# A helical minibinder against a DinB family protein

The target is a DinB family protein from Actinomycetes, or possibly one domain of it.

Target sequence: MSYGLRDLDGVRVELCDECGFDDRGLGPLPAAFAEVYASLQQLERHPDAGRRPEEETWSGSEYAEHCVDVADQILAICDRAAGRPESASVVSLSQAAAATDDLMGALSATQWEAVTDGWPFEVRVRGALIHLLHDLEHHVLDVRRGYAKLALADGVEVVTSRR

The starting design is a minibinder of 93 residues.

Starting sequence: MSEERRREALRELEEMLAAAPTSTPEEKIEYLREIARPLRRGEIDARETWKAVMALEEEIYEHRDDDPATMRRARLAFFAVFRASREQSRAQR

A model of the two together, with the target as the first chain:
């Protein structure tokens, strides 16, 4: 069972059995982040974004807020580890996307491998950003599943009456 | 005085971090709720809570297949921590 950073033969890798994330198969991070942030922004605009699919399951808007909060924290952790000045908190997906891209474009090879603090195990800047990417991609699926549940519940009544 | 309350909150976080591997899922959920309180009060900041939150997340997900209802409650508790962190950030910056 895997979720998050794992030690495989002395190498830390990010894996998730729930969403299929595997850091060993990633393409370039800037492209992956651009794609996932665009997906989340589109999902945030969905007409049902304010609706929870079940009482104890987050709405699309709640997941988007969570993603922004995680991005804000990881970006600050990375800035600190890289010896960069702290930037203003990100409060939207648009700000998170811009800040993530700006950070990646600014990091030197040495800074990518700087050790971050705030984890129960050693995580470098690269690993922290890969964890962020995983969280964002994982929640794209959570949001889509929630919208599918809402659409099925709404459409089941319509489909039943039509067919 | 503020410093004393901050030190007490940080010590409690360390105790929660140490207890996480042997605690029950319900205890882990309660720990997350207890982290949100000092965040809302401004006694600690979000970055100081991250280590404990990541440890609790990992431990809760080790049991995700055992009880879906527990996992849903755990996600709501994580949301409460992240919401407290965001409210703190808005008030300070």
């Amino acid at each position: 069972m895997s979720y998050g950073l794992r030690d495989l033969d002395g190498v830390r890798v990010e894996l998730c059995d729930e969403c299929g994330f595997d850091d060993r198969g990633l393409g370039p991070l800037p492209a992956a982040f651009a794609e996932v942030y665009a997906s989340l922004q589109q999902l945030e605009r969905h007409p049902d974004a304010g609706r929870r699919p079940e009482e104890e399951t987050w709405s699309g808007s709640e997941y988007a807020e969570h993603c922004v909060d995680v991005a804000d924290q990881i970006l600050a952790i990375c800035d600190r580890a890289a010896g960069r000045p702290e930037s203003a908190s990100v409060v939207s997906l648009s700000q998170a996307a811009a800040a993530t891209d700006d950070l990646m474009g600014a990091l030197s090879a040495t800074q990518w491998e700087a050790v971050t603090d705030g984890w129960p195990f050693e995580v470098r800047v690269r690993g922290a950003l890969i964890h962020l990417l995983h969280d964002l991609e994982h929640h794209v699926l959570d949001v889509r599943r929630g919208y599918a549940k809402l659409a099925l519940a709404d459409g089941v009544e319509v489909v039943t009456s039509r067919r | 005085m503020s410093e004393e309350r901050r030190r007490e909150a940080l010590r409690e976080l360390e105790e929660m971090l140490a207890a996480a591997p042997t605690s029950t899922p319900e205890e882990k959920i309660e720990y997350l709720r207890e982290i949100a309180r000092p965040l809302r009060r401004g006694e600690i900041d979000a970055r100081e809570t991250w280590k404990a939150v990541m440890a609790l997340e990992e431990e809760i997900y080790e049991h995700r297949d055992d009880d879906p209802a527990t996992m849903r409650r755990a996600r709501l508790a994580f949301f409460a921590v992240f919401r407290a962190s965001r409210e703190q950030s808005r008030a300070q910056r």

The site includes a helical stretch of the target from E62 to I77, loops around W58 and W119, and the N terminus. The binder meets it mainly through helices 3 and 4. All structures and binding effects here are computed, and none is measured. Each design is made from the running best and compared with it. Substitutions always refer to the binder.

## The faces of helices 3 and 4

By the model's reckoning, R47D+E62T is a weaker binder than the starting design. In helix 3, binder R47 originally rests against target A76 and R80 and forms a salt bridge with target E86, while binder E62 has no stable contact. Aspartate could repel target E86, but the variant cannot be placed reliably, and either substitution may be responsible.

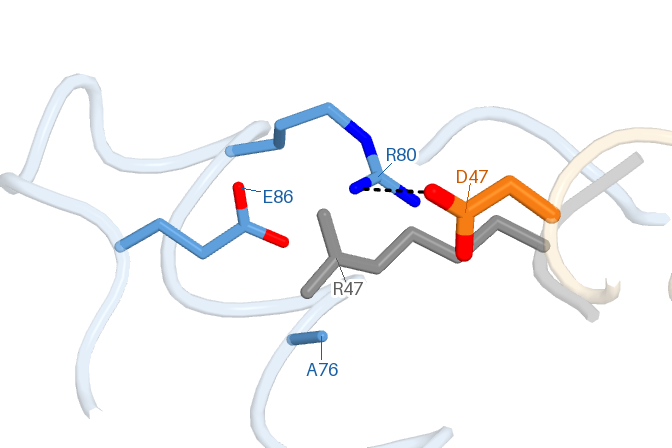
R47D beside target A76, R80 and E86, with the old side chain gray, the new one orange and target residues blue. Dashes in these pictures mark polar contacts in a single prediction; some don't hold up in repeat predictions, and the text doesn't count them.

When E58A+F82Y is modeled, the complex is destabilized. Binder E58 only grazes target F121, whereas binder F82, in helix 4, lies against target H66, D69, V70 and Q73. An added hydroxyl might fit poorly there, though without a trustworthy pose this remains a guess.

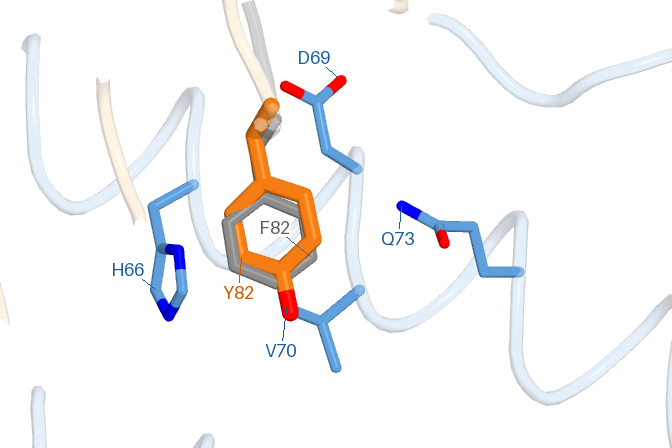
F82Y with target H66, D69, V70 and Q73.

E57K seems to leave predicted affinity about intact. The helix 3 glutamate brushes target Y3, and lysine leans on it more fully. Binder R72 also gains a salt bridge to target E56. These additions bring no clear benefit, and the starting design is kept.

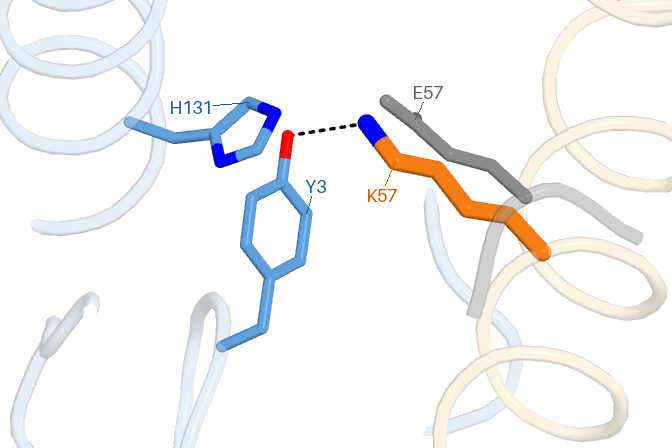
E57K with target Y3 and H131.

## Helix 3 near target F121 and Y3

For E58F+S85M, predicted affinity is higher than for the running best. Binder F58 now packs against target F121, which glutamate hardly reached. In helix 4, M85 has no stable contact, where serine skimmed target Q73. Pairing two nonpolar rings is the likelier source of the gain, although neither substitution is tested alone. Both are carried forward.

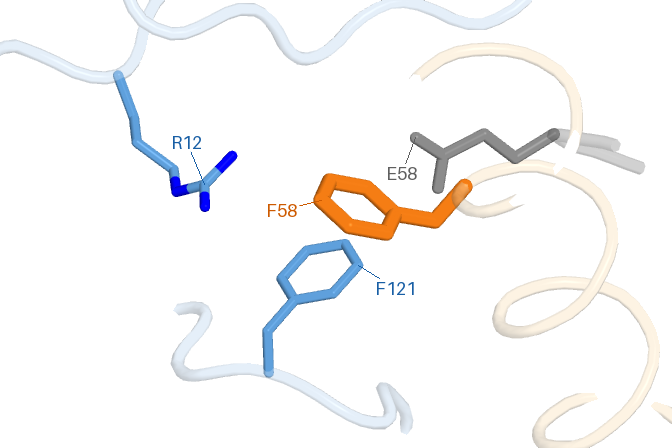
E58F with target R12 and F121.

The model rates I60L+Y61L a weaker binder than the running best. Binder position 60 makes no lasting contact either way. Binder Y61 touches target Y3 and R6 and hydrogen bonds to R6, but leucine, lacking the hydroxyl, keeps only Y3. The binder shifts, its R86 losing a salt bridge to target E65 and its R93 gaining a hydrogen bond to target S89. Losing the tyrosine plausibly loosens this edge.

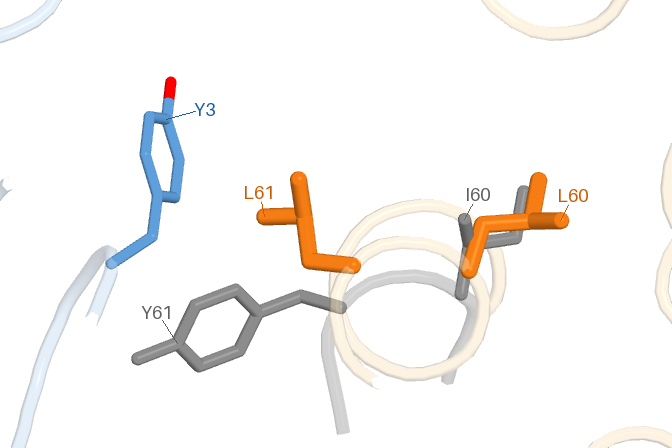
Y61L and I60L near target Y3, with the old binder laid onto the new pose.

Modeling E57P+F58H destabilizes the complex greatly. Binder E57 and F58 had rested on target Y3 and F121, respectively, and the variant finds no convincing pose. Proline may disrupt helix 3, and histidine is a more polar partner for F121, but their effects cannot be separated.

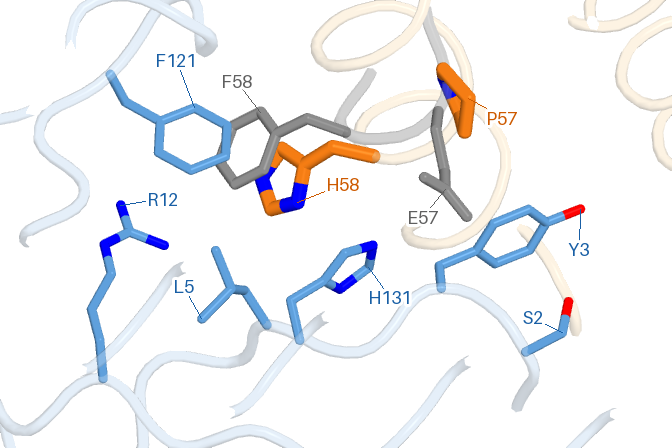
F58H and E57P laid onto the earlier design's pose, near target Y3, L5, F121 and H131.

R47P+F58E appears to diminish computed affinity. In the running best, binder R47 lies against the like-charged target R80 and pairs with target D117. Proline cannot form that salt bridge, and glutamate removes the ring that meets target F121. Both losses could matter, but the variant's placement is uncertain.

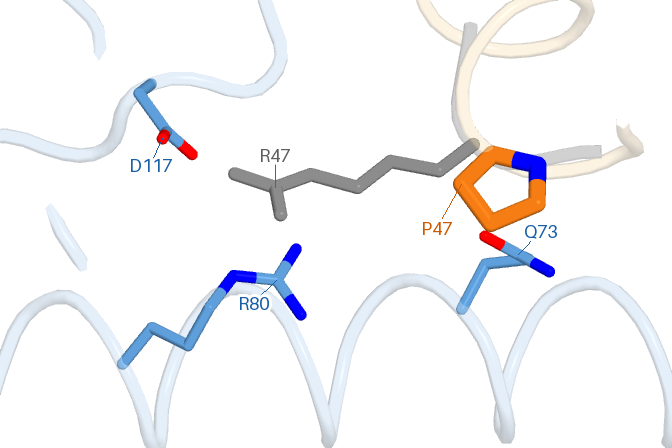
R47P laid onto the earlier design's pose, near target Q73, R80 and D117.

## Helix 4 and the target's W58 loop

With E62A+F79H, predicted affinity rises above that of the running best. Binder position 62 stays without a stable contact, and binder H79 sits against target W58 as phenylalanine did. Binder R72 gains a salt bridge to target E56. Histidine may suit a spot that is aromatic but has acidic neighbors, though the contacts do not show which substitution helps. Both are retained.

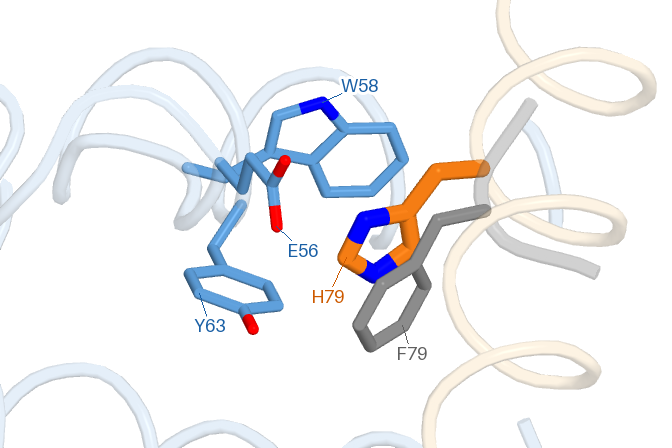
F79H with target E56, W58 and Y63.

By the model's estimate, L76Q is a stronger binder than the running best. Leucine in helix 4 pressed against target E56, while glutamine only just reaches it. Taking a hydrophobic group away from a carboxylate may be favorable. Elsewhere, binder R47 gains a salt bridge to target D72, and binder R72 loses its bridge to target E56. This design becomes the running best.

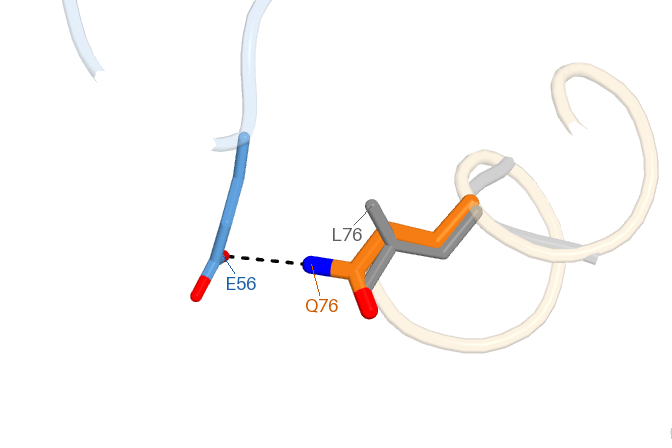
L76Q with target E56.

## Binder position 57 and the target's N terminus

When E57K is modeled on this running best, the complex is strongly destabilized. Lysine lies against target Y3 just as glutamate does, so the local contact explains little. Farther away, salt bridges disappear between binder R47 and target D72 and between binder R83 and target E65. A substitution that was neutral in the starting design is costly here, so its effect evidently depends on the rest of the binder.

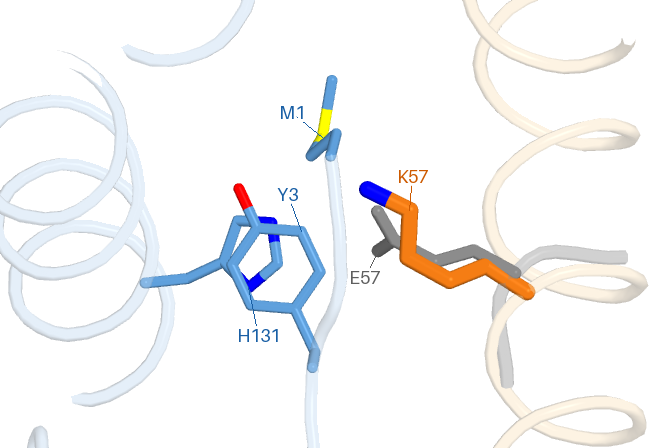
E57K with target M1, Y3 and H131.

R47Q+E57K seems to cut predicted affinity sharply. Binder Q47 hydrogen bonds to target R80 in place of arginine's salt bridge to target D72. Binder K57 leaves target Y3 and only grazes target H131 and D135. Since E57K alone is already very costly, the glutamine's share is unknown.

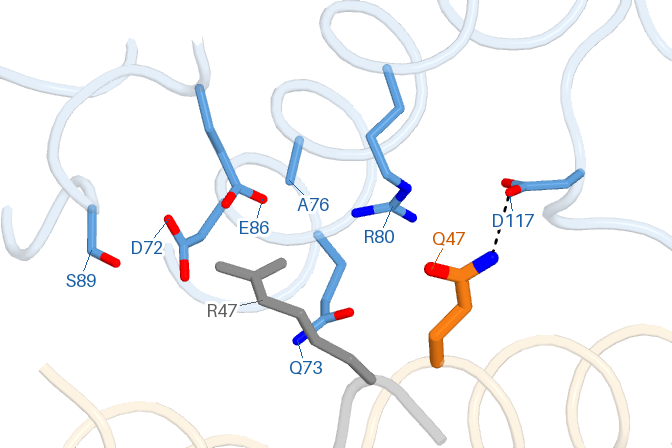
R47Q among target D72, Q73, A76, R80 and D117.

For L17E+E57K, computed affinity is far lower than for the running best. In helix 1, binder position 17 loses its faint contact with target P120, and K57 merely skims target M1, H131 and D135. Binder W50 loses its hydrogen bond to the target G118 backbone, and binder R83 its salt bridges to target E62 and E65. A new bridge from binder R90 to target E65 apparently cannot compensate.

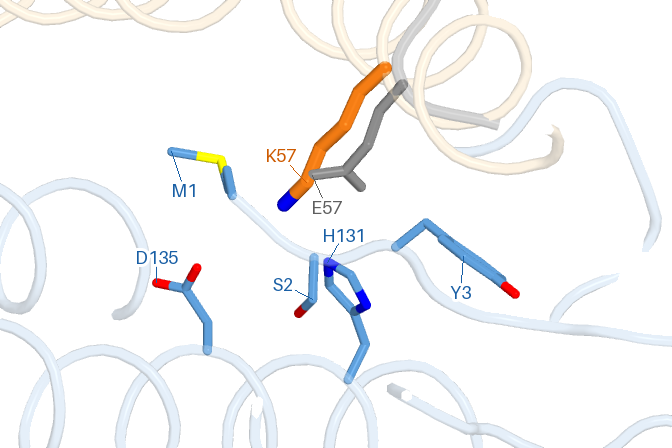
E57K with target M1, S2, Y3, H131 and D135.

The model judges W50M+E57K a much weaker binder than the running best. Binder W50, in helix 3, covers target Q73, I74, I77 and G118, whereas methionine reaches only I77 and G118 and cannot donate the hydrogen bond. Binder K57 gains hydrogen bonds to target Y3 and H131 and a salt bridge to target D135. However, the pose moves, separating binder R47 from target D72 and binder R83 from target E62. New polar contacts need not improve the interface as a whole.

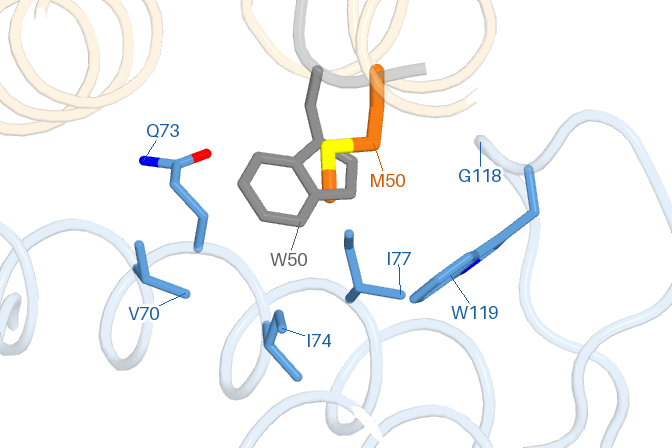
W50M with target Q73, I74, I77, G118 and W119.

## The target's W119 loop and the charged contacts

Modeled with K51H+R83H, the complex is severely destabilized. Binder K51, in helix 3, had lain along target G118 and W119, and binder R83, in helix 4, had paired with target E62 and E65. Histidine is shorter and mostly uncharged, so it may fill neither role. No dependable pose emerges to tell the two apart.

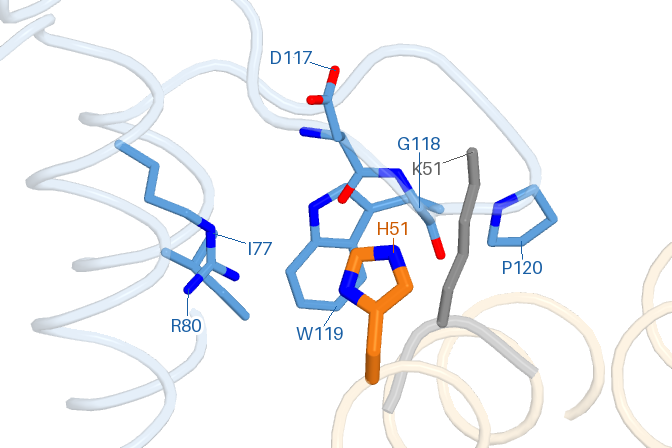
K51H with target I77, R80, D117, G118, W119 and P120.

L17E+W50M appears to reduce predicted affinity greatly, and its position on the target is unresolved. Binder L17 scarcely touched target P120, while W50 supplied broad packing and the hydrogen bond to target G118. That makes losing tryptophan the more obvious suspect, but L17E could also disturb the binder's own fold.

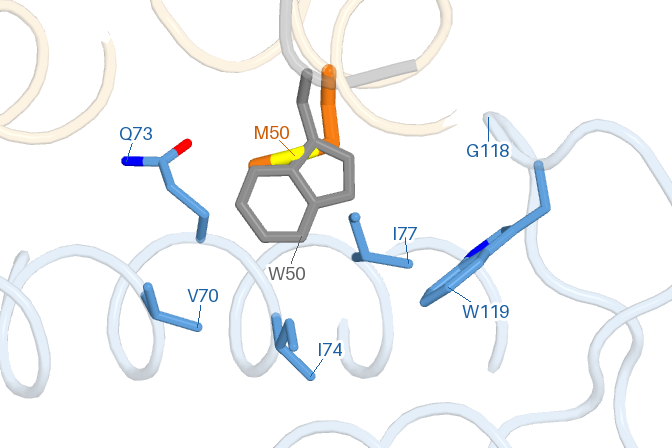
W50M with target V70, Q73, I74, I77, G118 and W119.

With E57D, predicted affinity falls far below that of the running best. Aspartate keeps the charge but is one carbon shorter, and it only brushes target M1, S2 and Y3. Binder R93 gains contact with target S89, but the salt bridges from binder R47 to target D72 and binder R83 to target E65 vanish, as with E57K. This version of the binder may need both glutamate's length and its charge to stay seated.

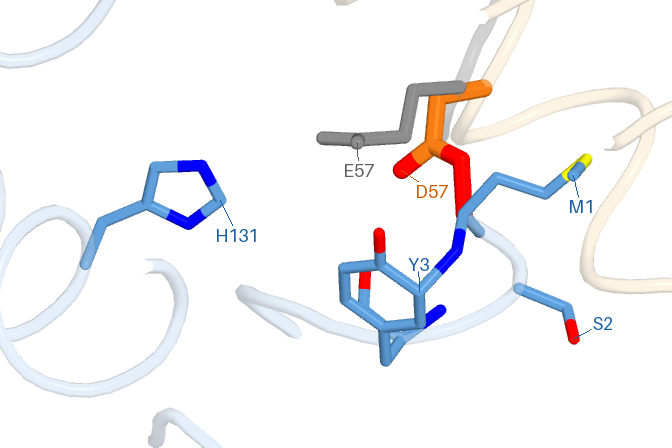
E57D with target M1, S2, Y3 and H131.

By the model's reckoning, L17E+R47Q binds far more weakly than the running best. Binder E17 grazes target P120 much as leucine did. Binder Q47 gives up the salt bridge to target D72 and hardly meets target Q73 and R80, while binder W50 loses its hydrogen bond to target G118. This suggests a looser fit around the start of helix 3, though either substitution could cause it.

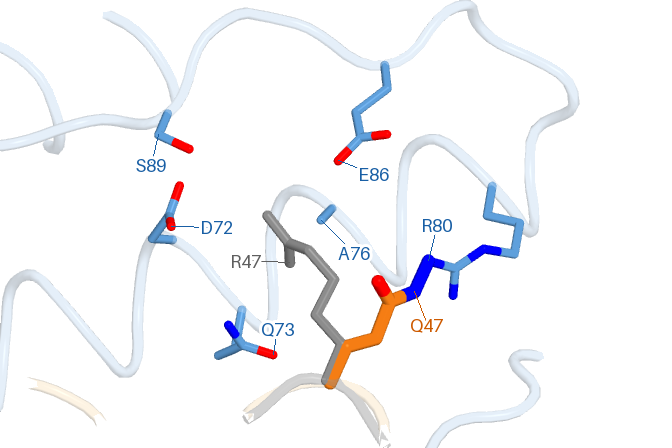
R47Q among target D72, Q73, A76, R80 and E86.

## The whole interface

The best design overall carries E58F+E62A+L76Q+F79H+S85M. It is predicted to bind far better than the starting design, and its interface is modeled with confidence.

Final sequence: MSEERRREALRELEEMLAAAPTSTPEEKIEYLREIARPLRRGEIDARETWKAVMALEFEIYAHRDDDPATMRRARQAFHAVFRAMREQSRAQR

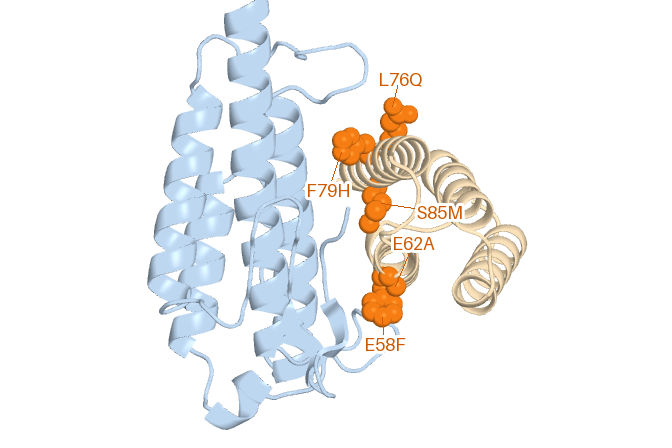
The final complex, with the target pale blue, the binder pale orange and side chains that differ from the start as orange spheres.

Along binder helix 3, the predictions favor large aromatic side chains: W50 against target I74, I77 and G118, F58 against target F121, and Y61 against target Y3. Binder K51, M54 and A55 line the target's W119 and P120. On helix 4, they favor rings at binder H79, against target W58 and Y63, and at binder F82, against target H66.

The target's acidic helix appears to want long, positive partners: binder R47 for D72, R83 for E62 and E65, and R86 for E65 and D69. Single substitutions give the firmest evidence, favoring glutamine over leucine at binder position 76 and, in the final design, glutamate over lysine or aspartate at binder position 57.

The predictions argue against proline in helix 3, smaller side chains at binder positions 50 and 61, glutamate at 17, and removing the positive charge at 47, 51 or 83. Those cautions are less certain, because each comes from substitutions made in pairs.